Side-chain substitutions in a minibinder against the HPr-like protein Crh

A protein surface that mixes exposed hydrocarbon with charged groups sets a binder two tasks: it must cover the greasy parts, and it must leave the polar parts with either water or a suitable partner. The site considered here, on the HPr-like protein Crh from Bacillaceae, is such a surface, with methionine, leucine, isoleucine and alanine lying among arginine and lysine. Every structure and binding outcome described below came from computational prediction, and none was measured.

Target sequence: MLIKRMKVQLSGGLLARHTALFVREACSFQSDIFLSKDGKCVNGKSIMKVMALAVKKGDEITLLTNGADEHVAARTLEEFLLTKHR

Starting binder sequence: SSNLSEEEKKRLMKIAKKFVKDLSEEFGVDKEIQELLVNDFRSSIKSGELDEKKVKKQAKIIKLAFELDQ

The predicted pose of the binder on its target:
Amino acid sequence: MLIKRMKVQLSGGLLARHTALFVREACSFQSDIFLSKDGKCVNGKSIMKVMALAVKKGDEITLLTNGADEHVAARTLEEFLLTKHR
Amino acid sequence: SSNLSEEEKKRLMKIAKKFVKDLSEEFGVDKEIQELLVNDFRSSIKSGELDEKKVKKQAKIIKLAFELDQ
């Protein structure tokens, strides 16, 4: 189980397109994926739940990965959130 | 949460699937993302998290989010 806290750098945050891309990437991993913001923790493999977090650039979030590929999942999804432009 | 009959849940799933199809036609949402959206609606309707009013509200929010991304 890996826990990574970060400040989102993705321009526009997790709006519809970026949420869809993030969740598609998260679903490619065997590991369980969770996102947390302001004490609200959601399944990172759900478009509706992730969209509801309303993650914006500059927000502090926590990424949790747990499973056989948790290290690759955490690195990939953290890089997604820290990339300024997609 | 709502106490929905199985018939009401089936009707709500028809509404959700039509919404996802319409969304895909308007914004070019690929099949994998469509399936993920349908599965989200199915899970939330089955659990009672979404009733008819909430399904329609959620659909409007999703559509608005895709419009803002254009």

The 70-residue binder met the target mainly through its second and third helices. Each trial made one mutation in the incumbent, meaning the best design so far, and was judged against it. Mutated positions belong to the binder, and target residues are identified as such.

Trial 1 changed I to E at position 62, in helix 3, where the isoleucine rested against target M48. The variant ranked far lower than the start and was discarded. It could not be placed on the target with confidence, probably because a carboxylate is costly to remove from water and gains little from a methionine neighbour.

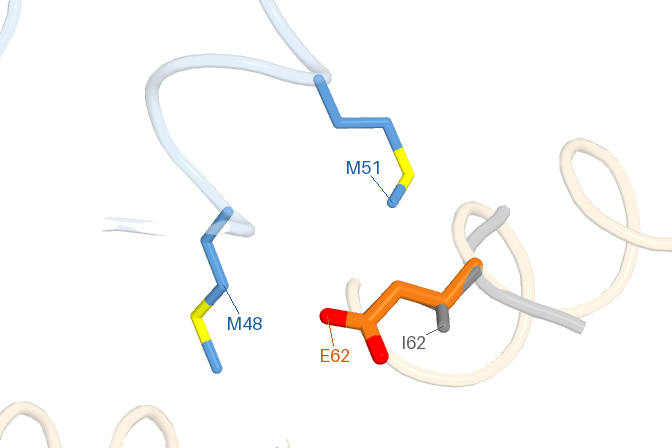
I to E at position 62 beside target M48 and M51, with the old side chain gray, the new one orange and target residues blue, as in all close-ups. Each close-up shows one of several predicted models, with close polar atoms joined by dashes; a bond that most other predictions lack is treated as absent in the text.

In trial 2, F to A at position 66 removed a helix 3 ring that lay on target A16. This was predicted to diminish binding and was not kept. The alanine only grazed A16, and although binder I33 gained contact with target R24, a methyl group was apparently too small to replace the ring.

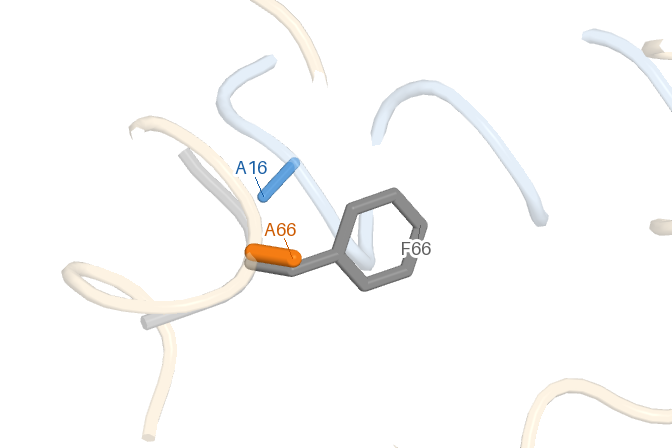
F to A at position 66, with target A16.

Trial 3 introduced A to N at position 65, where the helix 3 alanine touched target A16 and M51. The design ranked far higher and became the incumbent. Asparagine kept both contacts, while binder I62 and F66 now reached target M51 and binder L68 met target L15. Binder D30 lost its salt bridge to target R24, and binder L36 left target C27. Closer seating of helix 3 may have outweighed these losses, since no new hydrogen bond appeared to explain the gain.

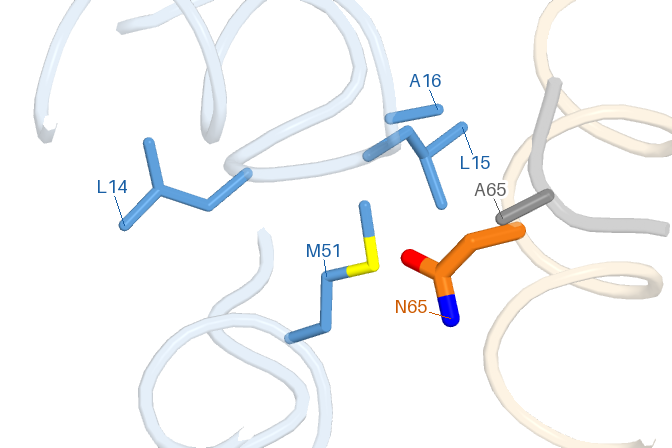
A to N at position 65, with target L14, L15, A16 and M51.

Trial 4, E to R at position 49, reversed the charge of a loop residue that formed a salt bridge with target K49. It ranked worse and was dropped. The arginine stood near the lysine, presumably turning attraction into repulsion.

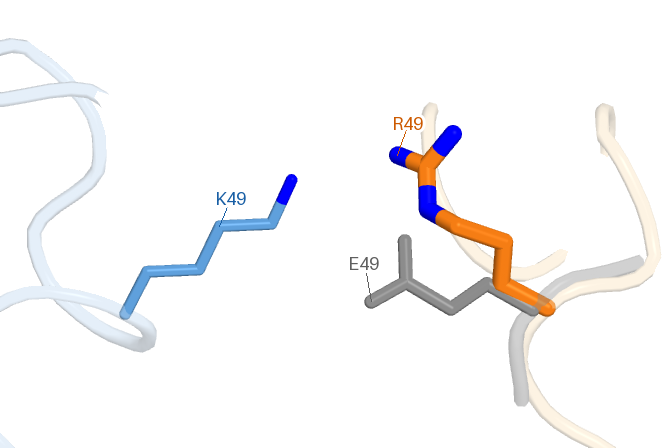
E to R at position 49, with target K49.

Trial 5 made D to Y at position 69, in helix 3. The aspartate had touched target L15 and A16 and hydrogen-bonded to the backbone of target R17. The mutation was predicted to be very harmful and was rejected. Tyrosine retained only L15, from which binder L68 withdrew, although binder L36 gained target R24. The bulky ring probably could not reproduce the short polar link to the backbone.

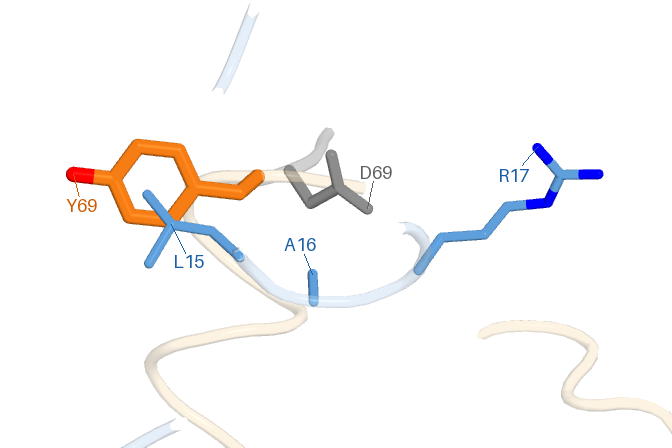
D to Y at position 69, with target L15, A16 and R17.

In trial 6, D to V at position 69 replaced the same backbone-bonded aspartate with a small branched hydrocarbon. It ranked lower, so aspartate stayed. Valine still touched target L15 and A16, and binder N65 took over from binder L68 against L15. The likely cost was the hydrogen bond, which a valine side chain cannot make.

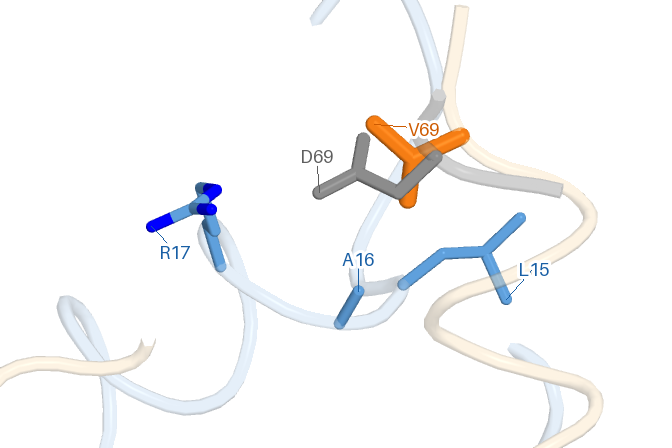
D to V at position 69, with target L15, A16 and R17.

Trial 7, E to A at position 49, removed the acid paired with target K49. Binding was predicted to diminish, and the incumbent stood. Alanine made no lasting contact with the target, which suggests that the salt bridge had value of its own, beyond the avoidance of a like charge.

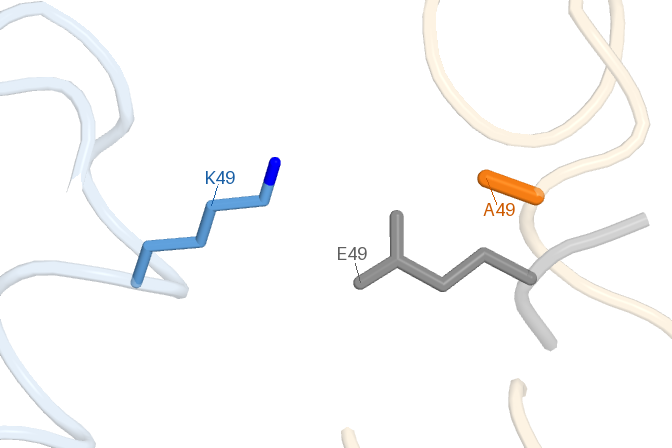
E to A at position 49, with target K49.

Trial 8 changed F to N at position 66, whose ring by then lay against both target A16 and M51. The variant ranked far worse and was set aside. No reliable bound arrangement emerged, perhaps because the amide both gave up hydrophobic bulk and brought polar atoms to a nonpolar patch.

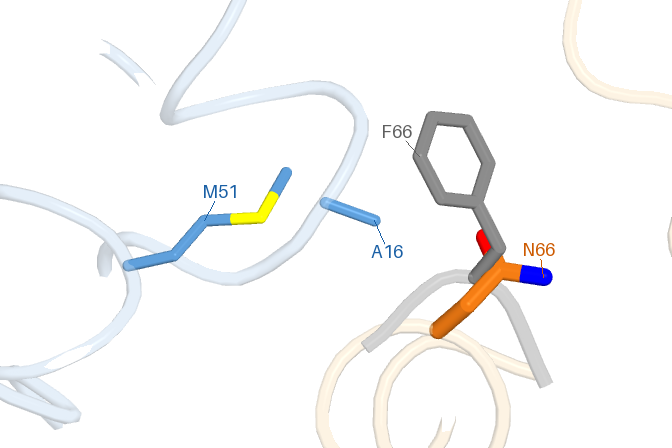
F to N at position 66, with target A16 and M51.

In trial 9, L to Y at position 68 altered the helix 3 leucine that leaned on target L15. This was predicted to be harmful and was not retained. Despite its size, tyrosine hardly reached L15, so the branched aliphatic shape seems to have fitted better.

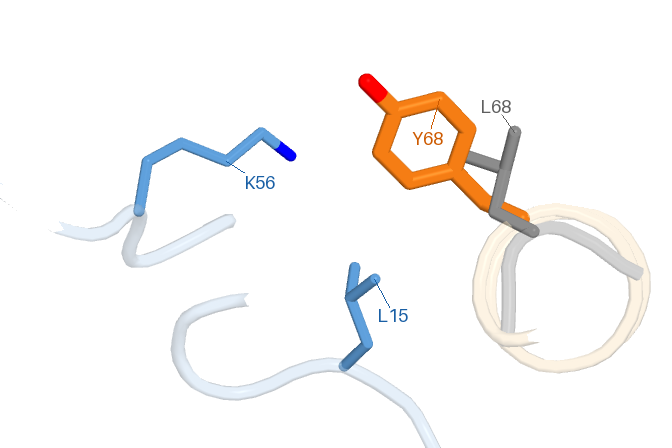
L to Y at position 68, with target L15 and K56.

Trial 10 made I to T at position 33, a helix 2 residue in contact with target A20. The design ranked better and became the incumbent, carrying N65 with it. Threonine kept the A20 contact, and the salt bridge between binder D30 and target R24 returned. A smaller, more polar neighbour may have made it easier for that pair to form.

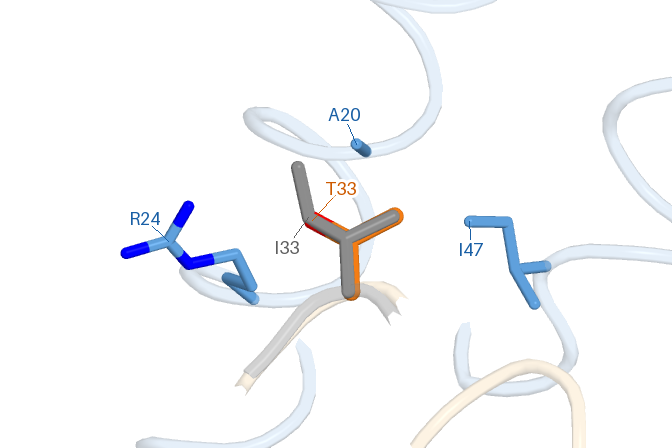
I to T at position 33, with target A20, R24 and I47.

Trial 11, D to E at position 69, lengthened the acid that sat on target L15 and A16 and bonded to the target R17 backbone. It ranked lower and was dropped. Glutamate kept all these interactions and also packed against R17, so the contacts do not explain the result. The longer, more flexible chain may have been costlier to hold in place.

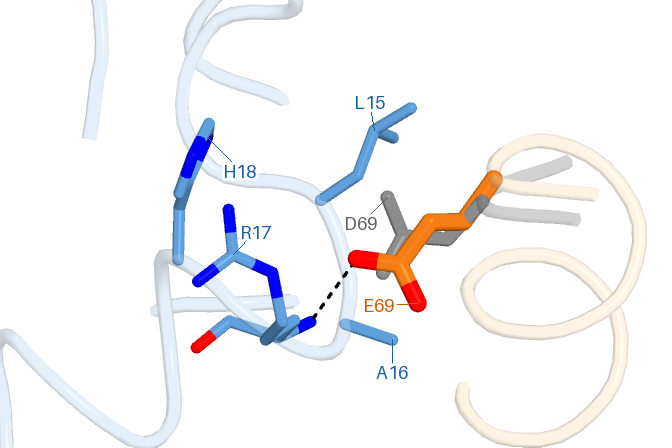
D to E at position 69, with target L15, A16, R17 and H18.

Trial 12 exchanged that aspartate for a nonpolar residue of similar shape, with D to L at position 69. The mutation was predicted to diminish binding sharply and was rejected. Leucine touched target L15 and A16, but the backbone hydrogen bond vanished and binder N65 lost target A16. This disturbance of a neighbour may explain why the penalty was larger than with valine.

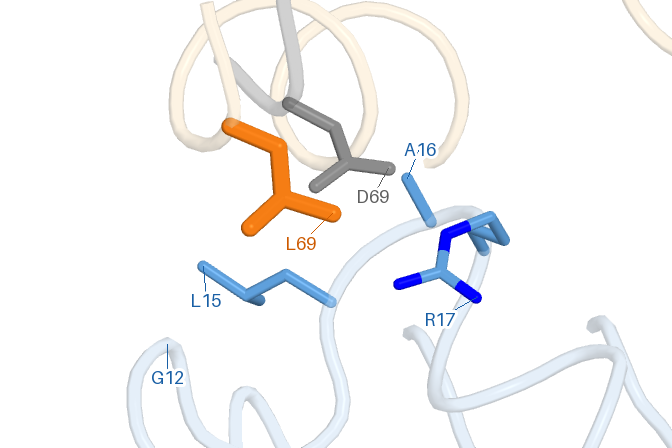
D to L at position 69, with target G12, L15, A16 and R17.

Trial 13 made K to Q at position 46, a helix 2 site with no persistent target contact. It was predicted to be harmless but no improvement, and lysine was retained. Glutamine likewise stayed clear of the target, consistent with a position outside the interface.

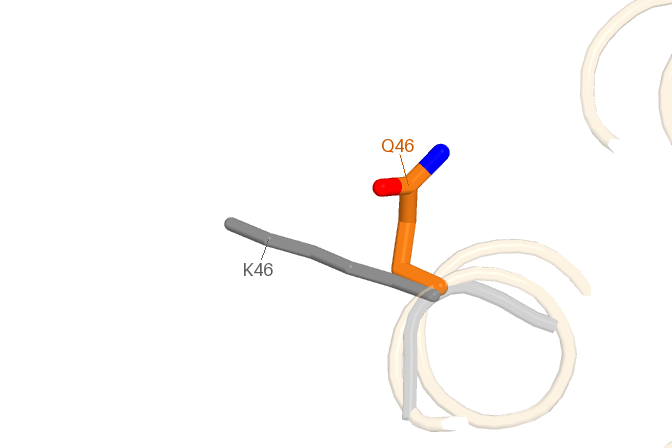
K to Q at position 46, with no target residue near enough to be drawn.

In trial 14, Q to L at position 58 replaced a helix 3 glutamine that touched target M48 and hydrogen-bonded to its backbone. The ranking was essentially unchanged, and the incumbent stayed. Leucine kept the packing without the bond, so either the bond contributed little or the greasier contact made up for it.

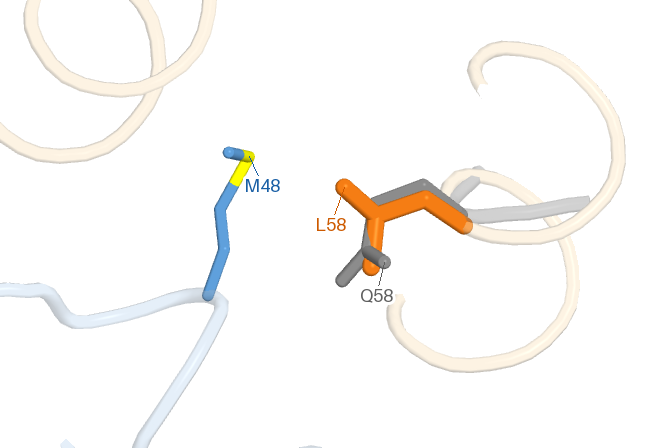
Q to L at position 58, with target M48.

Trial 15 changed E to Y at position 32, in helix 2, where glutamate lay along target R24 and formed a salt bridge with it. The variant ranked about level and was not adopted. Tyrosine still lay against R24, and the favorable contact that aromatic rings can make with arginine may have offset the lost ion pair.

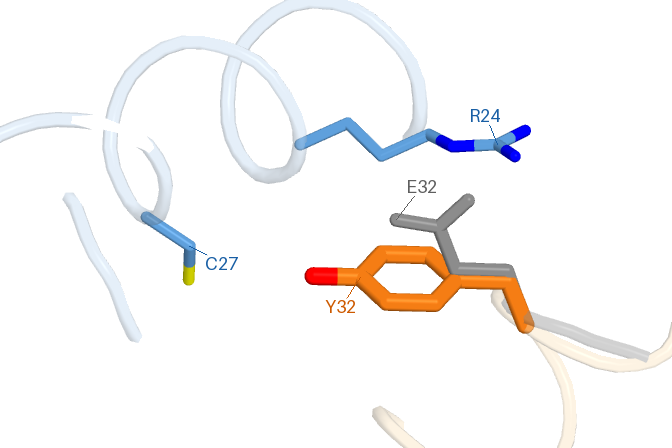
E to Y at position 32, with target R24 and C27.

Trial 16, D to W at position 69, put the largest side chain in place of the aspartate bonded to the target R17 backbone. It ranked far lower and was discarded. Tryptophan touched target A16, R17 and H18 without that bond, while binder N65 lost target A16 and binder L68 lost target L15. Its bulk probably unseated this end of helix 3.

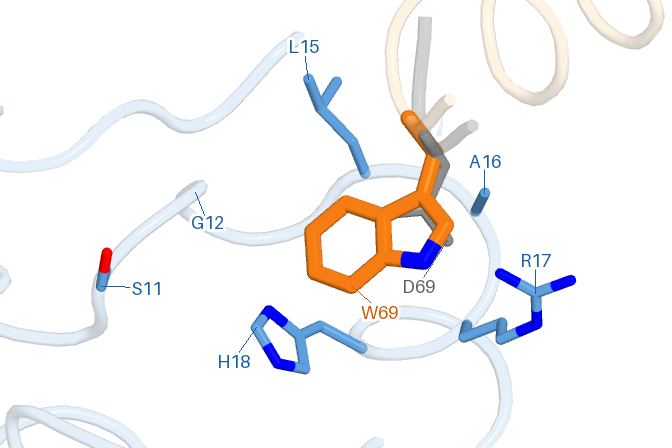
D to W at position 69, with target S11, G12, L15, A16, R17 and H18.

Trial 17 made F to L at position 66, where the ring spanned target A16 and M51. The change was predicted to be harmful, and phenylalanine remained. Leucine reached only A16, suggesting that this position needed size as well as hydrophobicity.

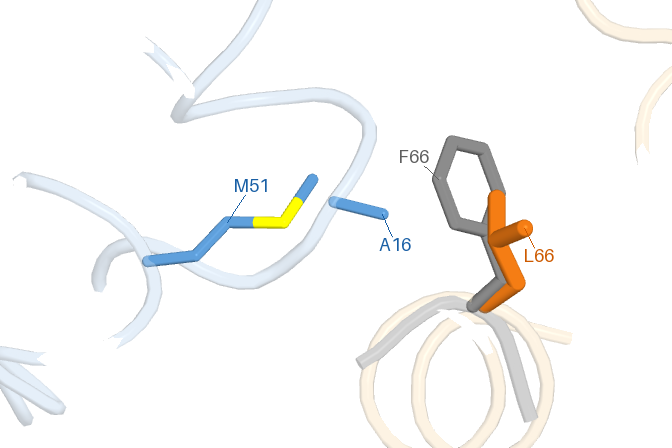
F to L at position 66, with target A16 and M51.

In trial 18, Q to Y at position 58 replaced the glutamine that packed against target M48 and bonded to its backbone. This was predicted to boost binding, and the variant became the incumbent. Tyrosine gave up the bond but lay across target M48 and K49, and binder I61 gained target M51 and A52. The broader packing, which leucine had not supplied, was the likely benefit.

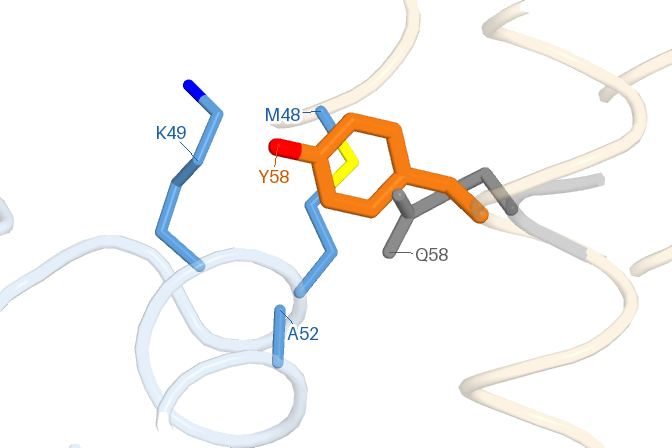
Q to Y at position 58, with target M48, K49 and A52.

Trial 19, E to D at position 49, shortened the acid paired with target K49. The two designs ranked about equally, and glutamate was kept. Aspartate preserved the salt bridge, although binder F66 lost target M51. Charge appeared to matter more than length in this loop.

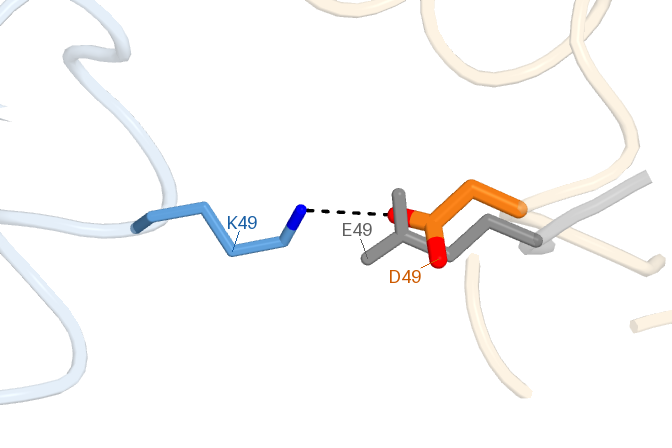
E to D at position 49, with target K49.

The best design overall came from trial 18 and combined I to T at position 33, Q to Y at position 58 and A to N at position 65. It ranked far better than the start, and its interface was predicted with confidence.

Final binder sequence: SSNLSEEEKKRLMKIAKKFVKDLSEEFGVDKETQELLVNDFRSSIKSGELDEKKVKKYAKIIKLNFELDQ

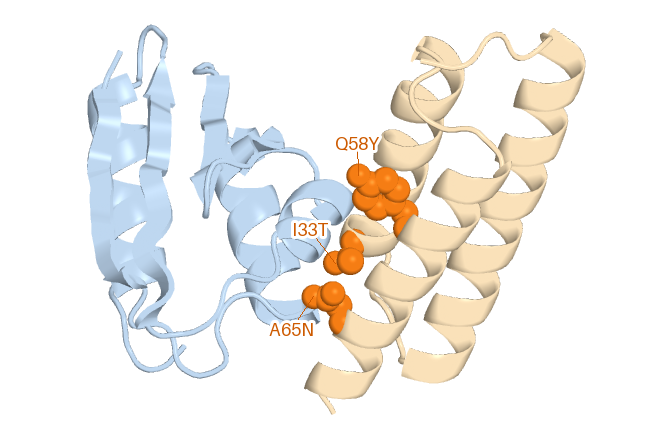
The whole final complex, with the target pale blue, the binder pale orange and side chains that differ from the start shown as orange spheres.

Taken together, the predictions favored a binder whose helix 3 covered target L15, A16, M48, M51 and A52. The preferred side chains were tyrosine at position 58, asparagine over alanine at 65, a full phenylalanine ring at 66 and aliphatic residues at 62 and 68, with binder I61 packing alongside. In helix 2, threonine was favored over isoleucine at 33. Binder L36, L37, F41 and the loop residue L50 covered target I47 and M48 between them, and binder D40 hydrogen-bonded to target S46 and the adjoining backbone, although none of these was varied.

The predictions also favored acids of two kinds. Position 49 needed a negative charge opposite target K49, and either length served, whereas position 69, at the target R17 backbone, preferred aspartate to every replacement tried. Binder D30 and E32 paired with target R24, though tyrosine was tolerated at 32. The changes to avoid, according to the predictions, were a carboxylate at 62, a smaller or polar residue at 66, tyrosine at 68, loss or reversal of the charge at 49, and especially bulky uncharged side chains in place of the aspartate at 69.